# Substitutions in a minibinder against a Morganellaceae phage protein

The target is a phage protein from Morganellaceae: MINNSFHLTQIIASVWGDPSDITDAIWQAGYRKPERGEKEIAALTIDIMEGVPDIVPYNLRPKNLDDILSWELNDIIFDATWSDKVTPAGVAKIILENGYQKGGE

The starting binder has 75 residues: PSIPEMLKEAIKKFNPEQNKFLIQQLEAFQEWRKTKSEKVKKRLKYLMRWFIRLFPDFPTDEMREALKMIMKEIN

Co-folded model of the target and the binder:
């Protein structure tokens, strides 16, 4: 916990730019949201899949649970990085406030 | 220039696949302004996220500014 804010900020700063690149780096570093219930996952899956625009090619759509979970993280980062005055530390704070932590792989 | 004008100008510069996203974004933004529907707002956010995800290297500075202005207005 104590190292997660600094570590996460360093990751985000190293790939600062496109939300998808930030998401991939955080995901590959092992950050996950723990304790996901079946009803919660089902609702998340429906929400994400219904949100995919019709013009997205089928082969690029989410295909499995990991896609759904990483897309949830991508949504958080997208919203956080498009606000005014945003920093890597600010994005890291938002991610941690949403319950993400390392070691829940 | 207004957000619709900025998106329309961007449409002239992008290929047909990218233009499908921009047209749908413009239509969703105009519908959201008319209705303030949370469903339409959600659709608009997904269109923008998917556009950036699929075409990260292509948006012009004007297009990036338009997307930023949209996000500020709907949030």

All structures and binding outcomes here are computed predictions, not measurements.

## Helix 3 and the adjoining helix 4

Binder helix 3 carries Tyr46, which hydrogen-bonds to target Asp47 and touches Gly51 and Trp71, and Arg49, which lies against target Trp71 and Phe78 and forms salt bridges with Asp75 and Asp79. Does Y46D/R49A weaken the interaction?

No, the predicted interaction tightens, and this variant becomes the current lead. Ala49 still meets target Trp71 and Phe78, while Asp46 touches target Gly51 and sits near the like-charged Asp75. Binder Met48, Ile52 and Arg53 gain contacts with target Phe78, Asp18 and Ser20, respectively. Smaller side chains may let the helix settle more snugly, but neither substitution can be credited alone.

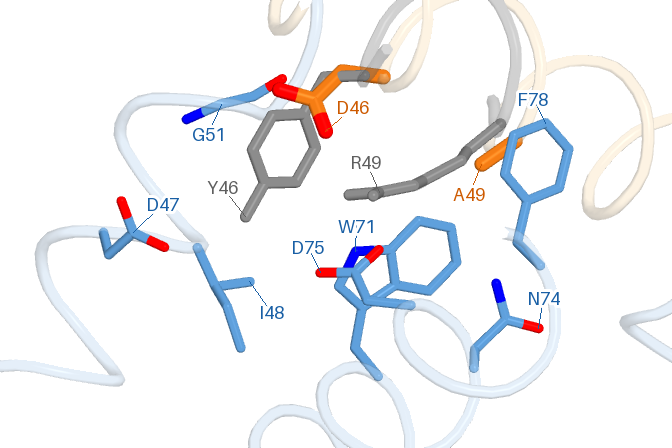
Y46D/R49A, with old side chains in gray, new ones in orange and target residues, including Asp47, Trp71, Asp75 and Phe78, in blue. In every panel, a dashed line is a polar contact in that particular model; the text counts only contacts that most of the models share.

Binder Asp46 now rests on target Gly51, close to Asp75. Should D46N, which removes its charge, be considered a gain-of-binding variant?

No, the predicted effect is neutral, so Asp46 stays. Asn46 adds a hydrogen bond to the backbone of target Gly51. Since relieving the like-charge pairing brings no benefit, that repulsion probably costs little.

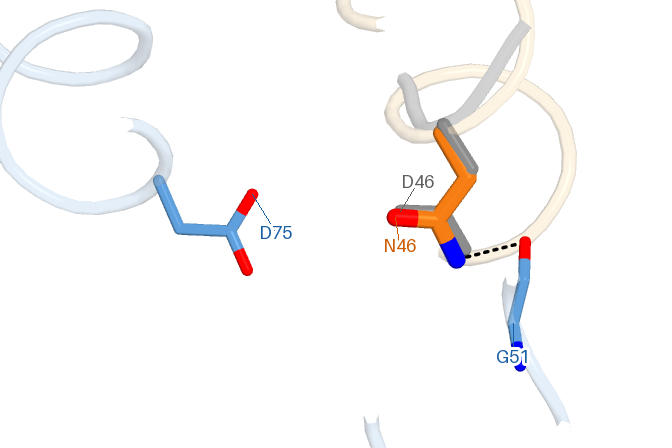
D46N beside target Gly51 and Asp75.

In helix 4, binder Arg64 forms a salt bridge with target Asp18 and touches Trp82. Is R64W bad news for binding?

No, the prediction is neither good nor bad, and the current lead stands. Trp64 lies against target Asp18, Pro19 and Trp82, while binder Ile52 loses touch with Asp18. The broader aromatic surface may roughly compensate for the lost salt bridge.

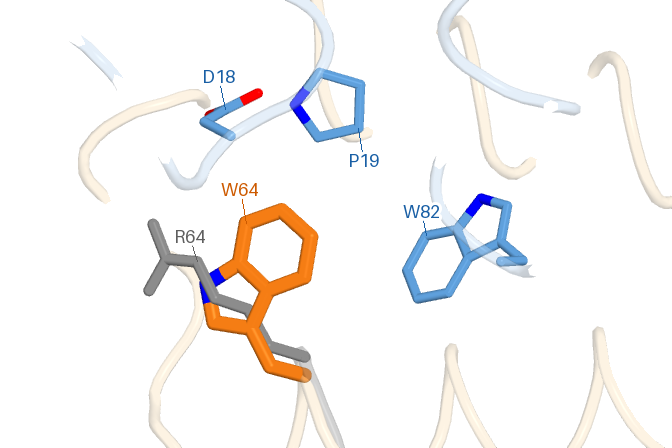
R64W with target Asp18, Pro19 and Trp82.

Binder Trp50, in helix 3, nestles among target Val52, Pro53, Val56, Pro62 and Trp71. What does W50V do to affinity?

It lowers predicted affinity sharply and is not kept. Val50 reaches only target Pro53 and Trp71, and binder Ala49, Ile52 and Arg53 lose their respective contacts with target Trp71, Asp18 and Ser20. Valine is hydrophobic, but it seems far too small to cover the nonpolar patch that the indole ring spans.

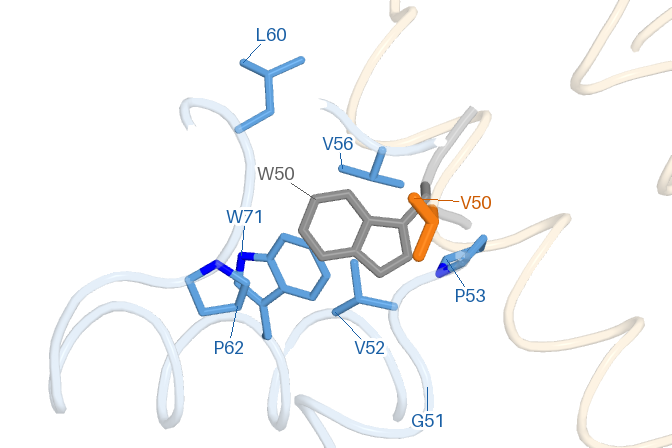
W50V among target Val52, Pro53, Val56, Pro62 and Trp71.

True or false: D46K, which reverses the charge of binder Asp46 next to target Gly51 and Asp75, makes a weaker binder?

False; predicted binding barely shifts, and the current lead is unchanged. Lys46 keeps the Gly51 contact and forms a salt bridge with target Asp75, while binder Leu54 parts from target Val56. Charged groups give up favorable interactions with water when they pair, which may be why this bridge yields no net gain.

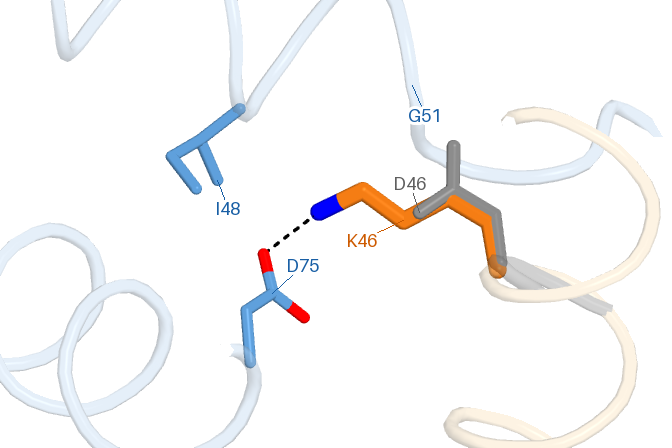
D46K with target Ile48, Gly51 and Asp75.

Binder Ile52, also in helix 3, touches target Asp18, Pro19 and Trp82. Does I52N weaken the interaction?

No, the modelled interaction is essentially unaffected, and Ile52 is retained. Asn52 leaves target Asp18 and Trp82 but stays against Pro19 and hydrogen-bonds to the backbone of Ser20. This partly polar spot appears to accept a hydrogen bond in exchange for some packing.

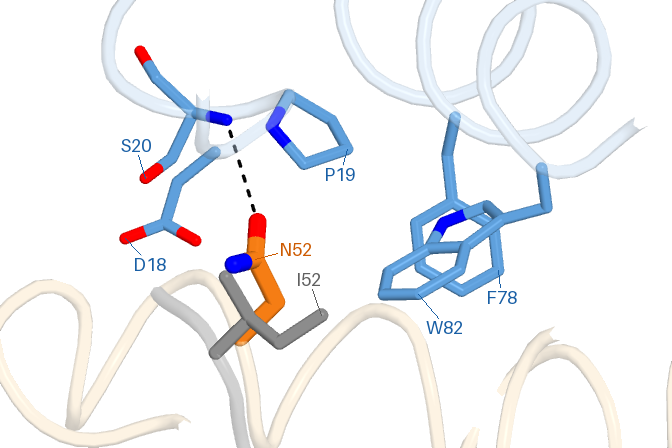
I52N near target Asp18, Pro19, Ser20 and Trp82.

Binder Asp46 sits by target Gly51 and Asp75, and binder Trp50 spans the nonpolar patch around target Pro53 and Trp71. Should D46T/W50A be considered a gain-of-binding variant?

No, it is predicted to lose a great deal of binding and is set aside. Thr46 still touches target Gly51, but Ala50 makes no lasting contact. Binder Ala49 and Arg53 both lose target Trp71, and binder Lys72 loses its salt bridge to target Asp84. The substitutions are not separated here, though the earlier single variants point to the missing tryptophan.

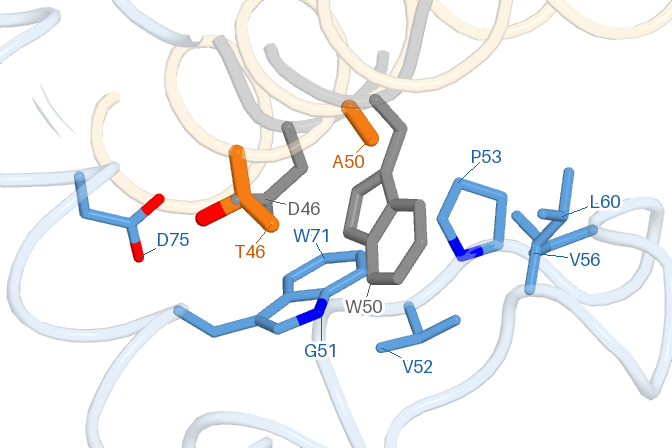
D46T/W50A with target Gly51, Pro53, Val56, Trp71 and Asp75.

Is W50L bad news for binding, given that it puts leucine where binder Trp50 meets target Val52, Pro53, Val56, Pro62 and Trp71?

Yes, the prediction is very bad news, and Trp50 stays. Leu50 holds only target Val52 and Trp71. Binder Gln24 shifts from target Ile55 to Pro53, binder Asp46 leaves target Gly51 and nears the like-charged Asp47, and binder Ala49 loses target Trp71. Even a sizeable aliphatic side chain apparently cannot replace the broad, flat ring.

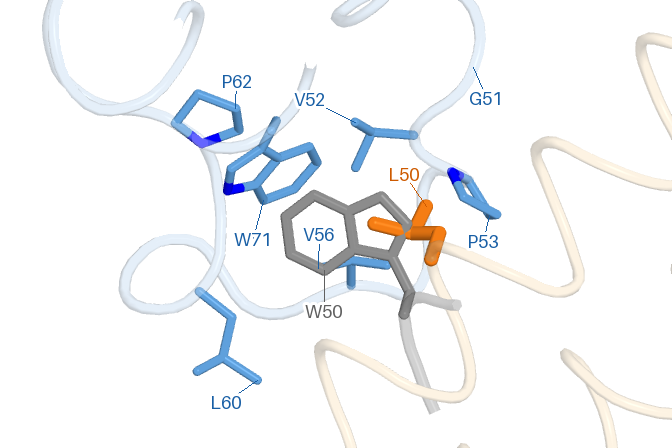
W50L among target Val52, Pro53, Val56, Pro62 and Trp71.

## Around target Trp82 and Asp18

Binder Lys68, in helix 4, leans on target Trp82. What does K68R do to affinity?

Nothing meaningful; predicted affinity holds steady, and Lys68 remains. Arg68 leans on the same tryptophan, suggesting that either long, positively charged side chain serves here.

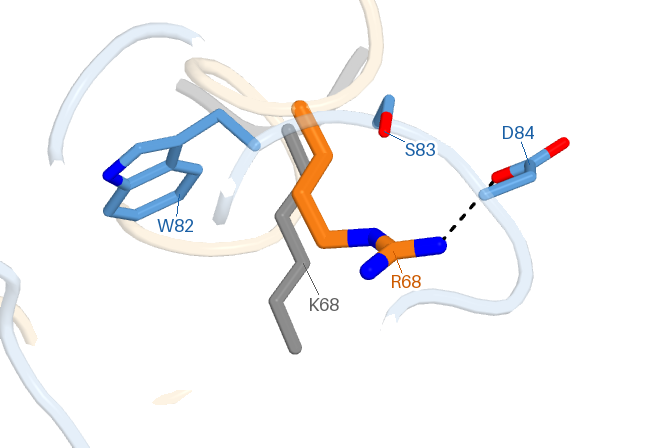
K68R beside target Trp82, Ser83 and Asp84.

Binder Glu17, in helix 2, has no stable contact with the target, while binder Leu67, in helix 4, touches target Trp82. True or false: E17V/L67V makes a weaker binder?

False; computed binding hardly moves, and neither substitution is carried forward. Val17 likewise finds no partner, and Val67 touches target Phe78 as well as Trp82. Binder Arg53 loses a hydrogen bond to target Asn74, so small gains and losses may cancel.

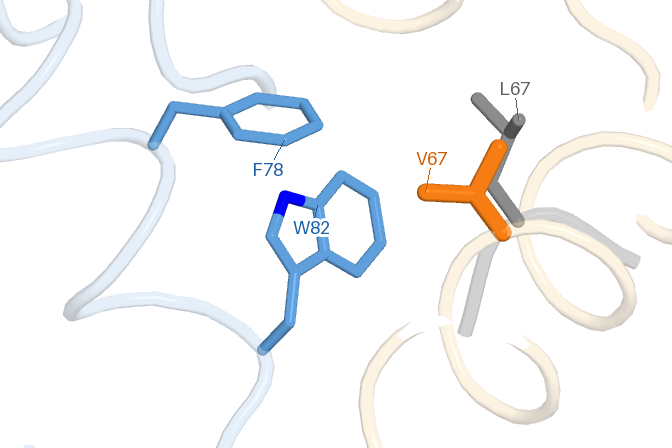
L67V with target Phe78 and Trp82.

Binder Pro59 lies in the loop between helices 3 and 4, without a consistent target contact. Does P59M weaken the interaction?

No, the predicted interaction tightens, making this variant the current lead. Met59 just grazes target Asp18, which binder Ile52 no longer touches, and binder Lys45 gains contact with target Phe78. So light a touch hardly explains the gain; methionine may also subtly change how the neighboring helices sit.

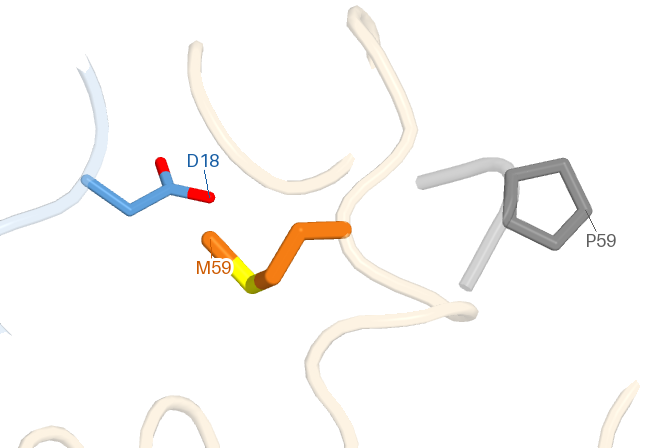
P59M near target Asp18, with the old binder laid onto the new pose.

Binder Leu67 rests against target Trp82. Should L67I, which only moves the branch point of its side chain, be considered a gain-of-binding variant?

Yes, it gains predicted binding and becomes the current lead. Ile67 meets both target Phe78 and Trp82. Valine reaches both too, without a gain, although it comes paired with E17V in an earlier lead. The added contact is therefore an incomplete explanation, and isoleucine's combination of size and shape may matter.

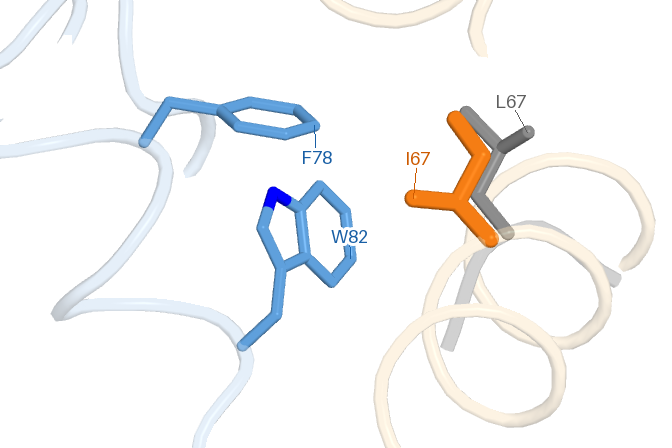
L67I against target Phe78 and Trp82.

## The binder's loops and the helix positions around them

Binder Leu54, in helix 3, touches target Val56 and Leu60, and binder Lys72, in helix 4, forms a salt bridge with target Asp84. What does L54K/K72R do to affinity?

It lowers predicted affinity steeply, and both substitutions are dropped. Arg72 preserves the salt bridge. Lys54 stays against target Leu60 and hydrogen-bonds to its backbone, but loses Val56. Placing a charge on this nonpolar patch is the likelier cause, though neither substitution is tested alone.

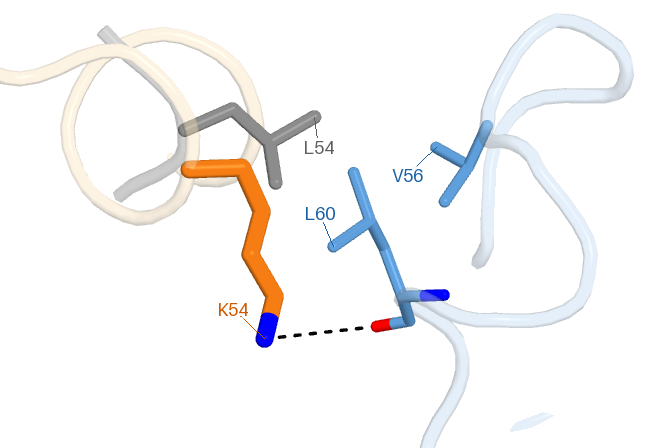
L54K with target Val56 and Leu60.

Binder Phe14 sits in a loop and makes no persistent contact with the target. True or false: F14G makes a weaker binder?

False, it is predicted to bind more strongly and becomes the current lead. Gly14 does not engage the target either, so contacts do not explain the result. Glycine allows backbone angles that other residues disfavor and might ease the loop, but that is conjecture.

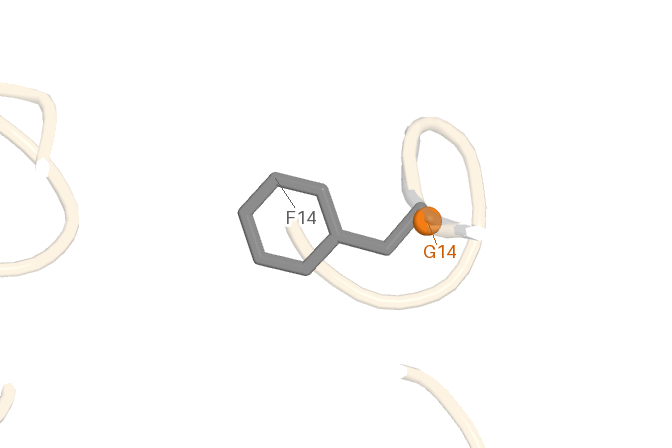
F14G, with no target residue close enough to be drawn.

In the current lead, binder Met59 lies against target Asp18. Is M59R, which brings a positive charge to this acidic region, bad news for binding?

Yes, it is predicted to be bad news, so Met59 stays. Arg59 keeps the Asp18 contact and adds a salt bridge to target Asp21. However, binder Lys45 loses target Phe78, and binder Ile52 loses target Pro19 and Phe78. The packing lost along helix 3 may outweigh the new charge pair.

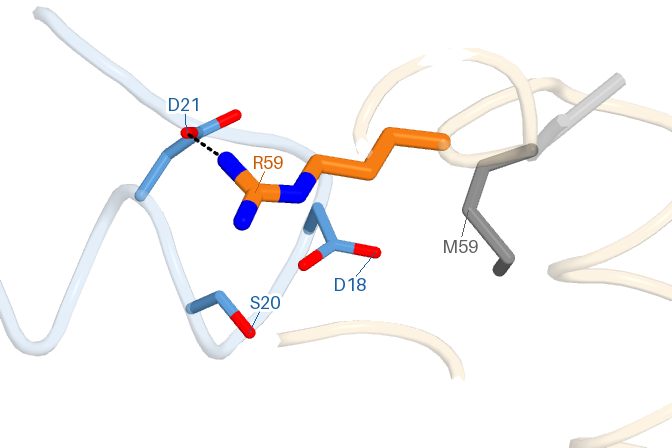
M59R with target Asp18, Ser20 and Asp21.

Binder Asp46 still touches target Gly51 and neighbors Asp75. Does D46Q weaken the interaction?

No, the computed interaction is about the same, and the current lead stands. Gln46 hydrogen-bonds to target Trp71 and Asp75, and binder Lys42 gains a salt bridge to target Asp47. Meanwhile, binder Phe21 and Leu54 lose target Pro53 and Val56, respectively. As with asparagine and lysine, new polar contacts here seem to bring no net benefit.

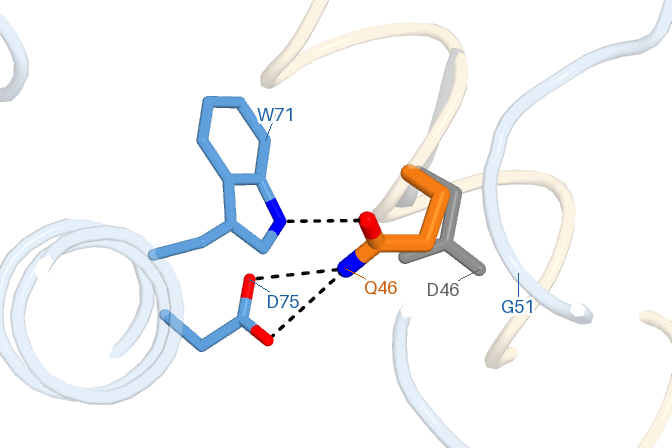
D46Q beside target Gly51, Trp71 and Asp75.

Should M59I, which swaps the binder methionine touching target Asp18 for a branched hydrophobic residue, be considered a gain-of-binding variant?

No, it loses predicted binding and is not kept. Ile59 has no stable hold on the target, and binder Lys45 again loses target Phe78. That contact accompanies methionine but not proline, arginine or isoleucine, which suggests that position 59 acts partly through the seating of helix 3.

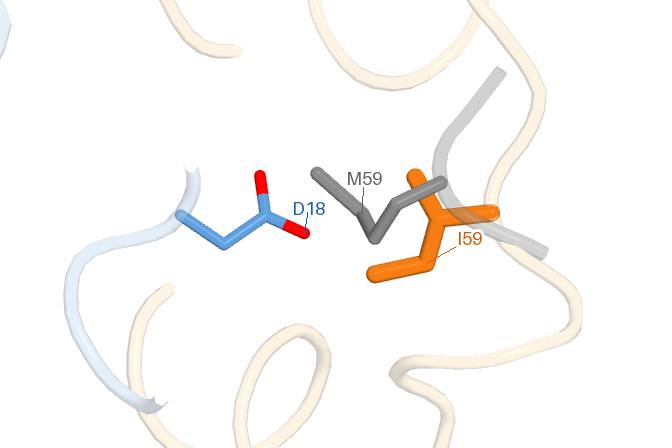
M59I near target Asp18.

Binder Lys72 pairs with target Asp84 near the end of helix 4. What does K72G do to affinity?

Nothing meaningful; expected affinity holds steady, and Lys72 stays. Gly72 makes no lasting target contact, so the salt bridge appears dispensable.

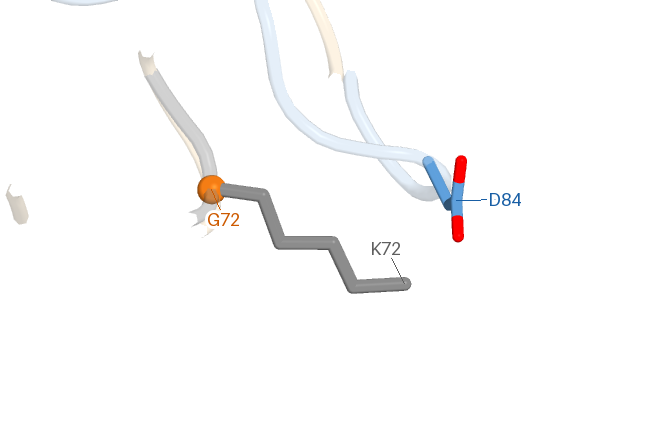
K72G beside target Asp84.

## The whole interface

The best design carries F14G/Y46D/R49A/P59M/L67I. It ranks far above the starting binder, and its interface is predicted with confidence.

Its sequence is: PSIPEMLKEAIKKGNPEQNKFLIQQLEAFQEWRKTKSEKVKKRLKDLMAWFIRLFPDFMTDEMREAIKMIMKEIN

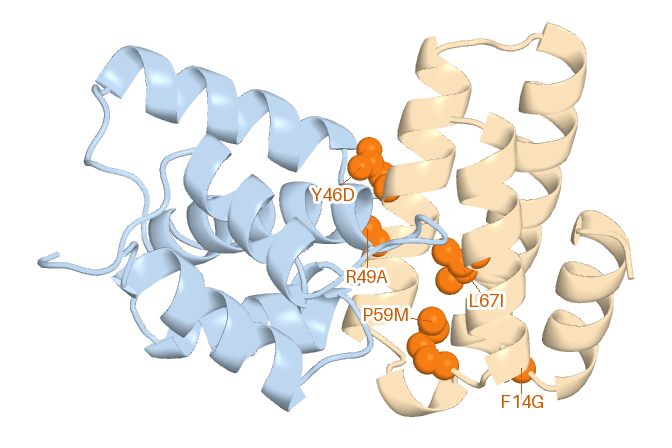
The final complex, with the target in pale blue, the binder in pale orange and side chains that differ from the start as orange spheres.

What does this target want from a binder?

Above all, the predictions favor covering its nonpolar surface. Binder Trp50 spans the patch around target Pro53, Val56 and Trp71, with Phe21 and Leu54 alongside. Binder Ala49, Ile67 and Met71 help cover the aromatic surface of target Phe78 and Trp82, although Ala49 is favored only as tested, together with Asp46, and Phe21 and Met71 are never varied. In the binder's loops, the predictions favor methionine at 59 and glycine at 14.

They argue against smaller aliphatic residues at binder position 50, arginine or isoleucine at 59, and probably a charge at 54. Binder positions 52, 64, 68 and 72 tolerate the substitutions tried, and 46 accepts aspartate, asparagine, lysine or glutamine alike. Although the target site is rich in aspartates, no single substitution that adds a salt bridge or hydrogen bond improves predicted binding, so such contacts seem a poor trade for close nonpolar packing.